The binder covers a stretch of β-strands and neighboring loops on the CRISPR-associated endoribonuclease Cas2 from a Thermoproteota archaeon. It is a 65-residue helical minibinder that meets this surface with its second and third helices.

Target sequence: MYYTLVIYDIPDDNLRNKVSDACKRFGLEALQRSAYGGYISSGIRKELISVLERLMKRNEGNVKIFVICKYDVKRLIDIGEPVFEKKGKEFLV

Starting binder: SRVEEYIAALERLAARGGPDDPDPDSAVETFRSFARENEGDPRLVRRVFDAFVQVIERHLRAAAQ

Modelled complex:
């Protein structure tokens, strides 16, 4: 079982609430402002990623998803555009 | 450097979990990779560091029960 960490930076209040609600629905708990985490199955994580991708489509903001495990696999999924720092998004599979 | 200070802080925190607890060590390794790749964005690195502190602390709290 792997820990999933979701960190987001979303200026629009309505979109931010939808992202936080999705994290809760999929079993993550709030860690701090704009950060959710918890142990969820890979199947549930894949569904959450799909929901977050749809929510962020053509919207301003960024979502980073870390998969924390001891295996030698890159585990950052980066969705959307940086809000203020103009960082490019990066997807890792 | 600032990144190395963050890494050292997470390592000290993870050490409280004992030698057979791989989850805190895995969190430190995940953060190390991210932070070194993103050294040019110190505000982002700090936000991510704060979140990883929470990940490790909550794991340690749960393991103590």
């Amino acid at each position: 079982m792997y820990y999933t960490l979701v960190i987001y930076d979303i200026p629009d209040d309505n979109l931010r609430n939808k992202v936080s609600d999705a994290c809760k629905r999929f079993g993550l708990e709030a860690l701090q402002r704009s950060a959710y985490g918890g142990y969820i199955s890979s199947g549930i994580r894949k569904e959450l990623i799909s929901v977050l991708e749809r929510l962020m489509k053509r919207n301003e903001g960024n979502v980073k998803i870390f998969v924390i495990c001891k295996y030698d696999v890159k585990r950052l999924i980066d969705i959307g555009e940086p809000v203020f720092e103009k960082k490019g998004k990066e997807f890792l599979v | 450097s600032r990144v190395e200070e963050y890494i050292a802080a997470l390592e000290r925190l993870a050490a409280r979990g004992g030698p057979d607890d791989p989850d805190p060590d895995s969190a430190v390794e995940t953060f190390r990779s991210f932070a070194r790749e993103n050294e040019g964005d110190p505000r982002l690195v700090r936000r991510v560091f704060d979140a990883f502190v929470q990940v490790i602390e909550r794991h340690l709290r749960a393991a103590a029960q």

All structures and outcomes here are computed, with each effect drawn from a comparison of modelled interfaces and none measured. Each mutant is built on the baseline, the best design so far. Residues belong to the binder unless marked as the target's.

## Mutant 1

P22->W, F34->Q and Q54->I come first. F34, on helix 2, lies against target K64, F66 and L76, while P22 grazes target K70 and Q54 grazes target L31 and Q32. It would seem that these replacements leave predicted affinity far lower. No reliable complex emerges, but a polar glutamine plausibly makes a poor substitute for a ring among greasy side chains.

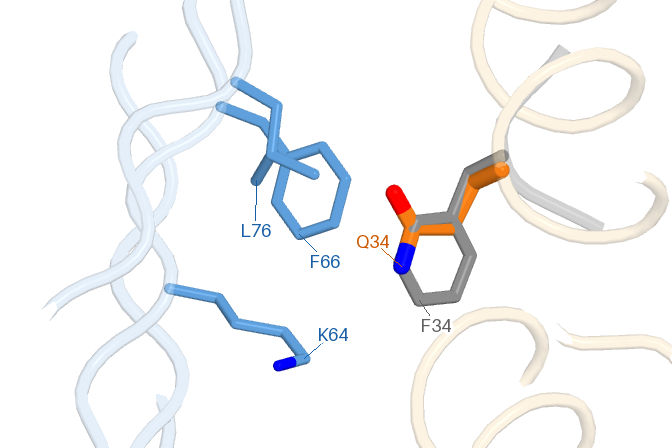
F34->Q near target K64, F66 and L76, with the old side chain gray, the new one orange and target residues blue. In every panel, a dashed line is a polar contact in that particular model; some don't hold up in repeat predictions, and the text doesn't count them.

## Mutant 2

R47->Y and V48->Y alter helix 3, where R47 hydrogen-bonds to the backbone of target Y8 and V48 rests on target I7 and F66. Introducing them is expected to lower binding sharply. The binder's placement becomes uncertain, perhaps because tyrosine overfills the space that valine occupies.

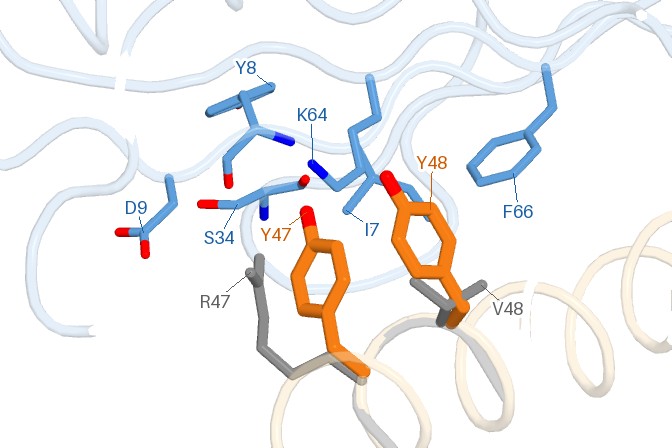
R47->Y and V48->Y near target I7, Y8 and F66.

## Mutant 3

F34->M and Q54->S revisit earlier positions, while F52->Y changes a ring seated on target L5, F66 and I68. The set is a large predicted loss for binding, with no trustworthy arrangement to inspect. Methionine lacks a flat aromatic face, and tyrosine may force a hydroxyl into nonpolar surroundings.

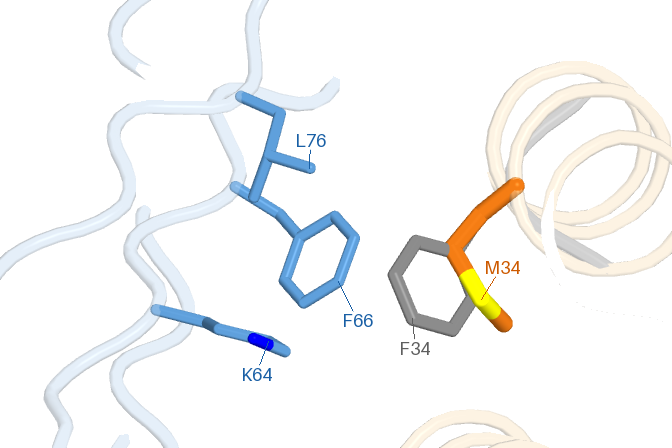
F34->M near target K64, F66 and L76.

## Mutant 4

F34->W enlarges the ring beside target F66, E37->L changes a residue without lasting target contact, and L44->A shortens a side chain touching target K64. Benchmarked against the baseline, this mutant ranks far lower for predicted binding. It does not dock convincingly, and either crowding at 34 or lost contact at 44 could contribute.

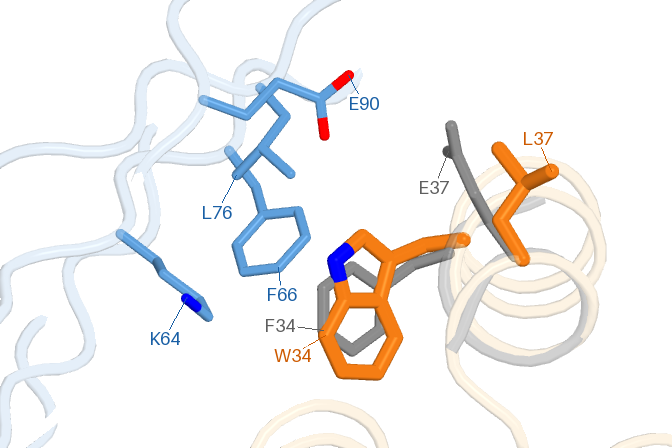
F34->W and E37->L with target K64, F66, L76 and E90.

## Mutant 5

R2->E on helix 1 and S33->T on helix 2 replace residues that make no consistent contact with the target. The pair appears to leave predicted affinity higher, and both enter the baseline. Neither new side chain engages the target, so the contacts do not explain the gain.

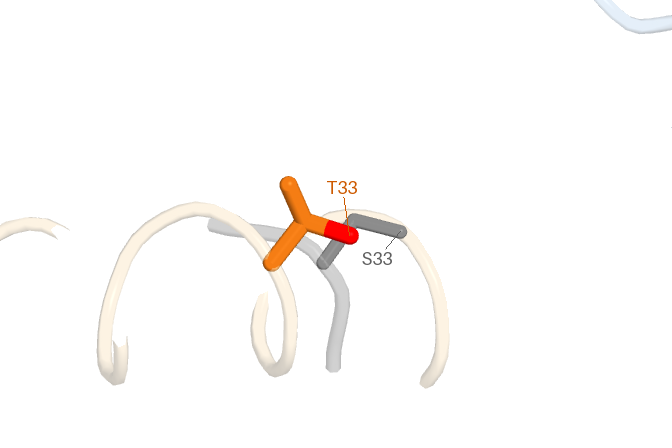
S33->T, with no target residue near enough to draw.

## Mutant 6

S26->Q, F52->W and V55->A affect contacts with target C69, the target L5/F66/I68 patch, and target Y3 and L5, respectively. Introducing them is predicted to weaken binding greatly, and no dependable complex forms. Tryptophan may be too bulky for the patch, while alanine would cover less of it than valine.

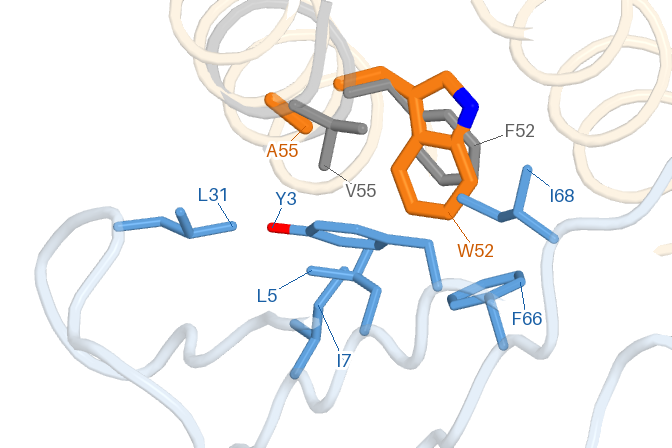
F52->W and V55->A near target Y3, L5, F66 and I68.

## Mutant 7

R47->K accompanies F52->W. In this baseline, R47 bonds to the target Y8 backbone and forms a salt bridge with target D9, while F52 keeps its nonpolar seat. The pair is a large computed loss for binding, and the binder's position is unresolved. Lysine keeps the charge but offers fewer hydrogen-bonding options, although the tryptophan shared with mutant 6 could be responsible instead.

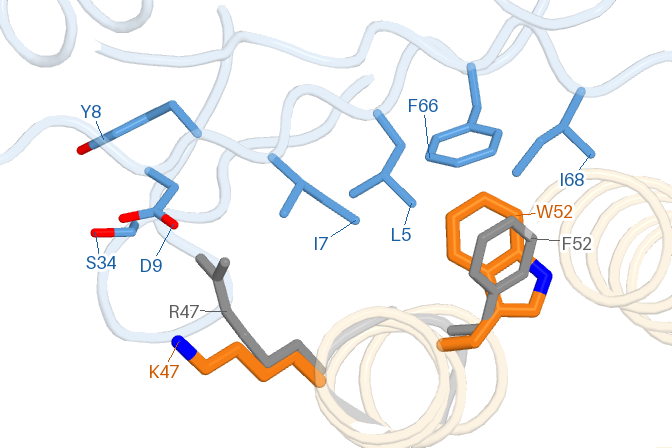
R47->K and F52->W near target L5, Y8, D9 and F66.

## Mutant 8

D23->E, L44->E and A51->V come together. D23 hydrogen-bonds to target Y39, L44 touches target K64, and A51 sits over target L5 and I7. Against the baseline, this mutant ranks higher for predicted binding, and all three replacements are carried forward.

V51 retains alanine's partners and also reaches target Q32 and A35, suggesting that there was room to fill. E44 still lies along target K64 and adds a salt bridge to it. E23 keeps the hydrogen bond to target Y39 and now leans on that residue too. Elsewhere, S26 bonds to the target C69 backbone and R47 loses target D9. Better filling and charge pairing probably help, but no single replacement can be credited.

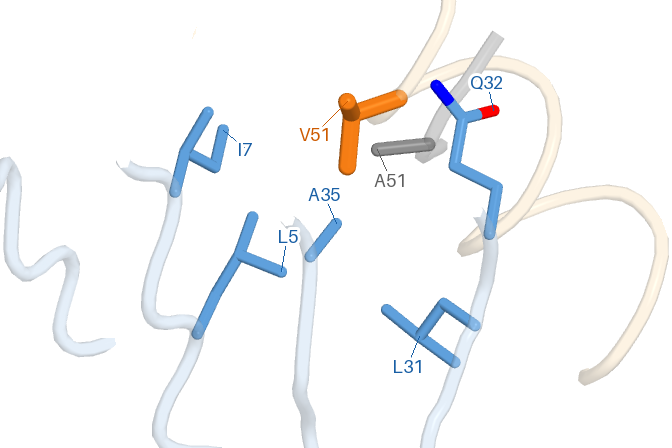
A51->V among target L5, I7, Q32 and A35.

## Mutant 9

E23->V removes a hydrogen bond to target Y39, R47->M removes one to the target Y8 backbone, and H59->W replaces a residue that only skims target Y39. It would seem that modelled affinity ends up lower. W59 meets target Y3 and bonds to target Y39, but V23 loses contact and M47 merely brushes target I7. P24 and Q54 gain contacts while T30 leaves target I68. The lost polar interactions may outweigh the additions.

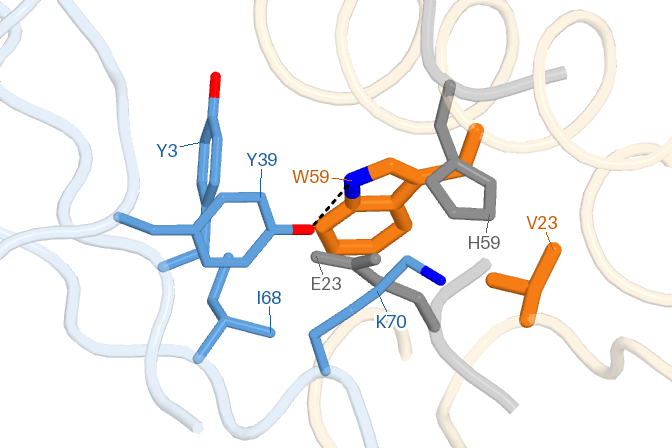
H59->W and E23->V near target Y3, Y39 and K70.

## Mutant 10

E23->D shortens the side chain bonded to target Y39, while P24->A and D41->N change residues with no regular target partner. Introducing them should leave predicted binding about intact, and the baseline stays. D23 only grazes target Y39 and K70, A24 and N41 remain uninvolved, and R47 touches target D9 again. The bond from position 23 therefore looks dispensable.

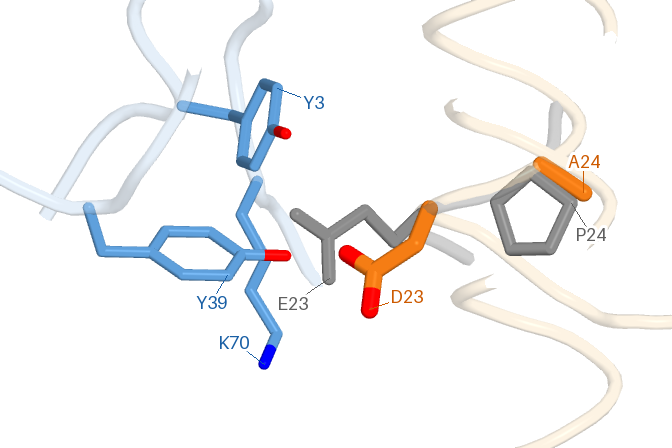
E23->D and P24->A near target Y3, Y39 and K70.

## Mutant 11

E23->R reverses the charge beside target Y39, E44->I removes the salt bridge to target K64, and Q54->R places a charge near target L31 and Q32. Together they are a large predicted loss for binding, yielding no credible complex. Earlier baselines managed with leucine at 44, so the missing salt bridge alone is an unlikely explanation. The two added positive charges may also matter.

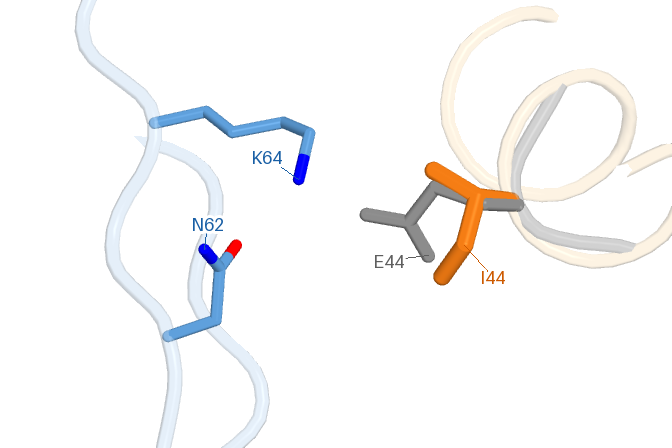
E44->I near target N62 and K64.

## Mutant 12

P22->W replaces a residue lightly touching target K70 and Y71, and R47->Y replaces the partner of the target Y8 backbone. Compared with the baseline, the mutant ranks lower for predicted binding. The binder shifts, leaving Y47 against target I7 and W22 just reaching target Y39. H59 gains target Y3 and Y39 as E23 loses the latter. Tyrosine's nonpolar contact seems not to make up for arginine.

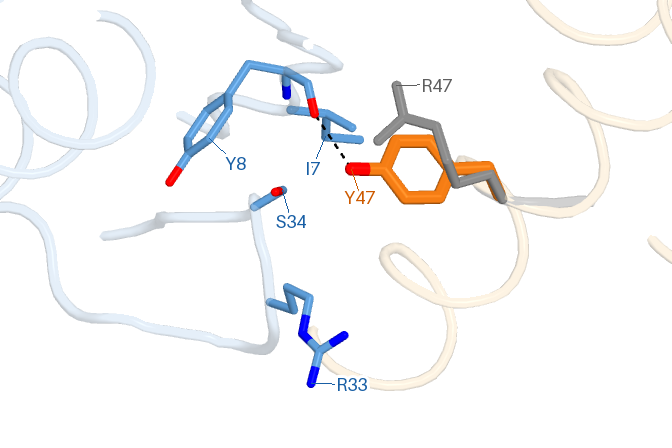
R47->Y near target I7, Y8, R33 and S34.

## Mutant 13

R47->Y, at the same backbone contact, is now paired with D20->G in a loop that does not engage the target. Predicted affinity appears to be left lower. Y47 meets target I7 and F84 and even keeps the bond to target Y8, while G20 makes no contact. This suggests that arginine's charge or flexibility matters beyond that one bond, though glycine could also loosen the loop.

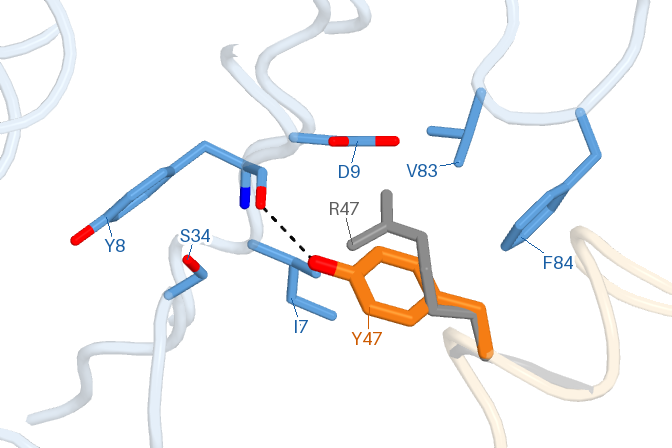
R47->Y near target I7, Y8, D9 and F84.

## Mutant 14

F34->W, R47->Y and F52->M alter both rings that flank target F66, along with the residue bonded to target Y8. Introducing them is expected to lower binding steeply. No clear docking remains, consistent with the idea that phenylalanine's shape suits both sites.

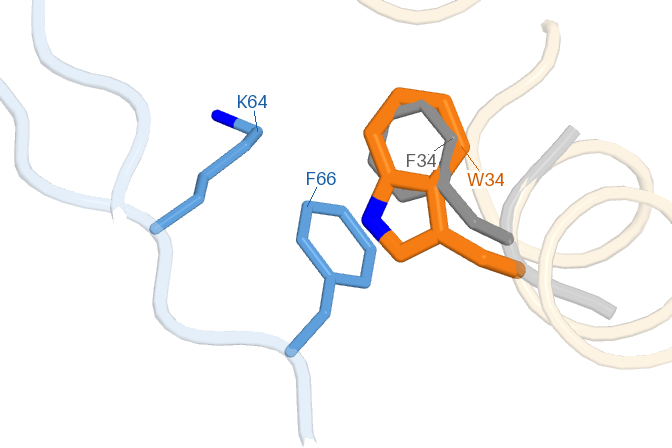
F34->W near target K64 and F66.

## Mutant 15

D21->N changes a loop residue without a target partner, E44->P removes the salt bridge to target K64, and R58->K alters a side chain resting on target L31. The combination is a large modelled loss for binding, with no reliable placement. Proline might distort helix 3 here, and lysine might cover target L31 less well.

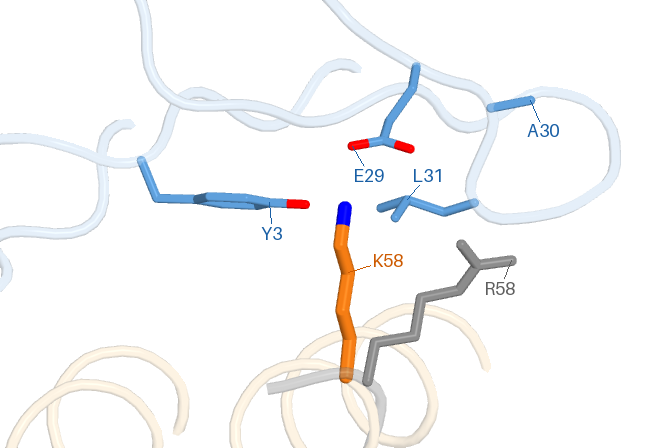
R58->K near target E29, A30 and L31.

## Mutant 16

D21->Q and D41->N neutralize loop residues that lack lasting target contacts, and D50->P replaces a helix 3 residue at the edge of target Q32. Set against the baseline, this mutant ranks higher for predicted binding, and all three are kept.

The new side chains add no contacts. R47 now lies against target D9 and hydrogen-bonds to target N62, though it also nears the like-charged target K64. E23 loses target Y39, and E44 keeps its salt bridge to target K64 without the close packing. Removing three negative charges or subtly reshaping helix 3 may help, but the contacts give no clear explanation.

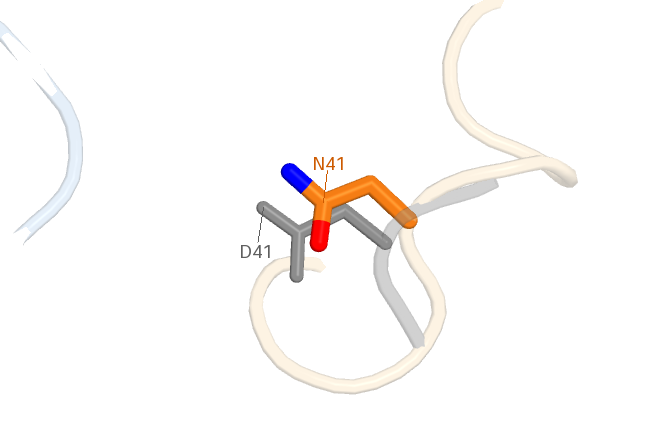
D41->N, with no target residue near enough to draw.

## The resulting design

Mutant 16 is the best overall, with a confidently modelled interface and far better predicted binding than the start. It carries R2->E, D21->Q, D23->E, S33->T, D41->N, L44->E, D50->P and A51->V.

Final binder: SEVEEYIAALERLAARGGPDQPEPDSAVETFRTFARENEGNPREVRRVFPVFVQVIERHLRAAAQ

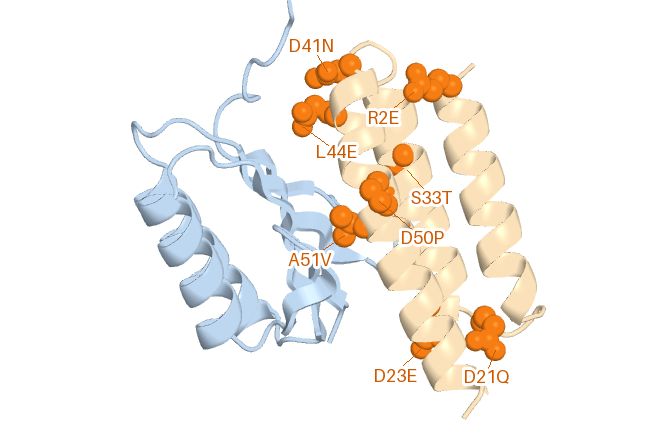
The final complex, with the target pale blue, the binder pale orange and the side chains changed from the start as orange spheres.

The predictions favor a closely fitted nonpolar center over target Y3, L5, I7, F66, I68 and L76. Phenylalanine at 34 and 52 and valine at 48, 51 and 55 supply it, with A27 and T30 alongside. Around it they favor arginine at 47 near target D9 and N62, and glutamate at 44 paired with target K64. R43 bridges to target D9 and E85, R58 covers target L31, and H59 meets target Y3 and Y39.

They disfavor replacing F34, F52 or R47, even with similar residues, and putting a large ring at 48 or a small side chain at 55. Every mutant changes several positions at once, so these preferences are inferred from combinations.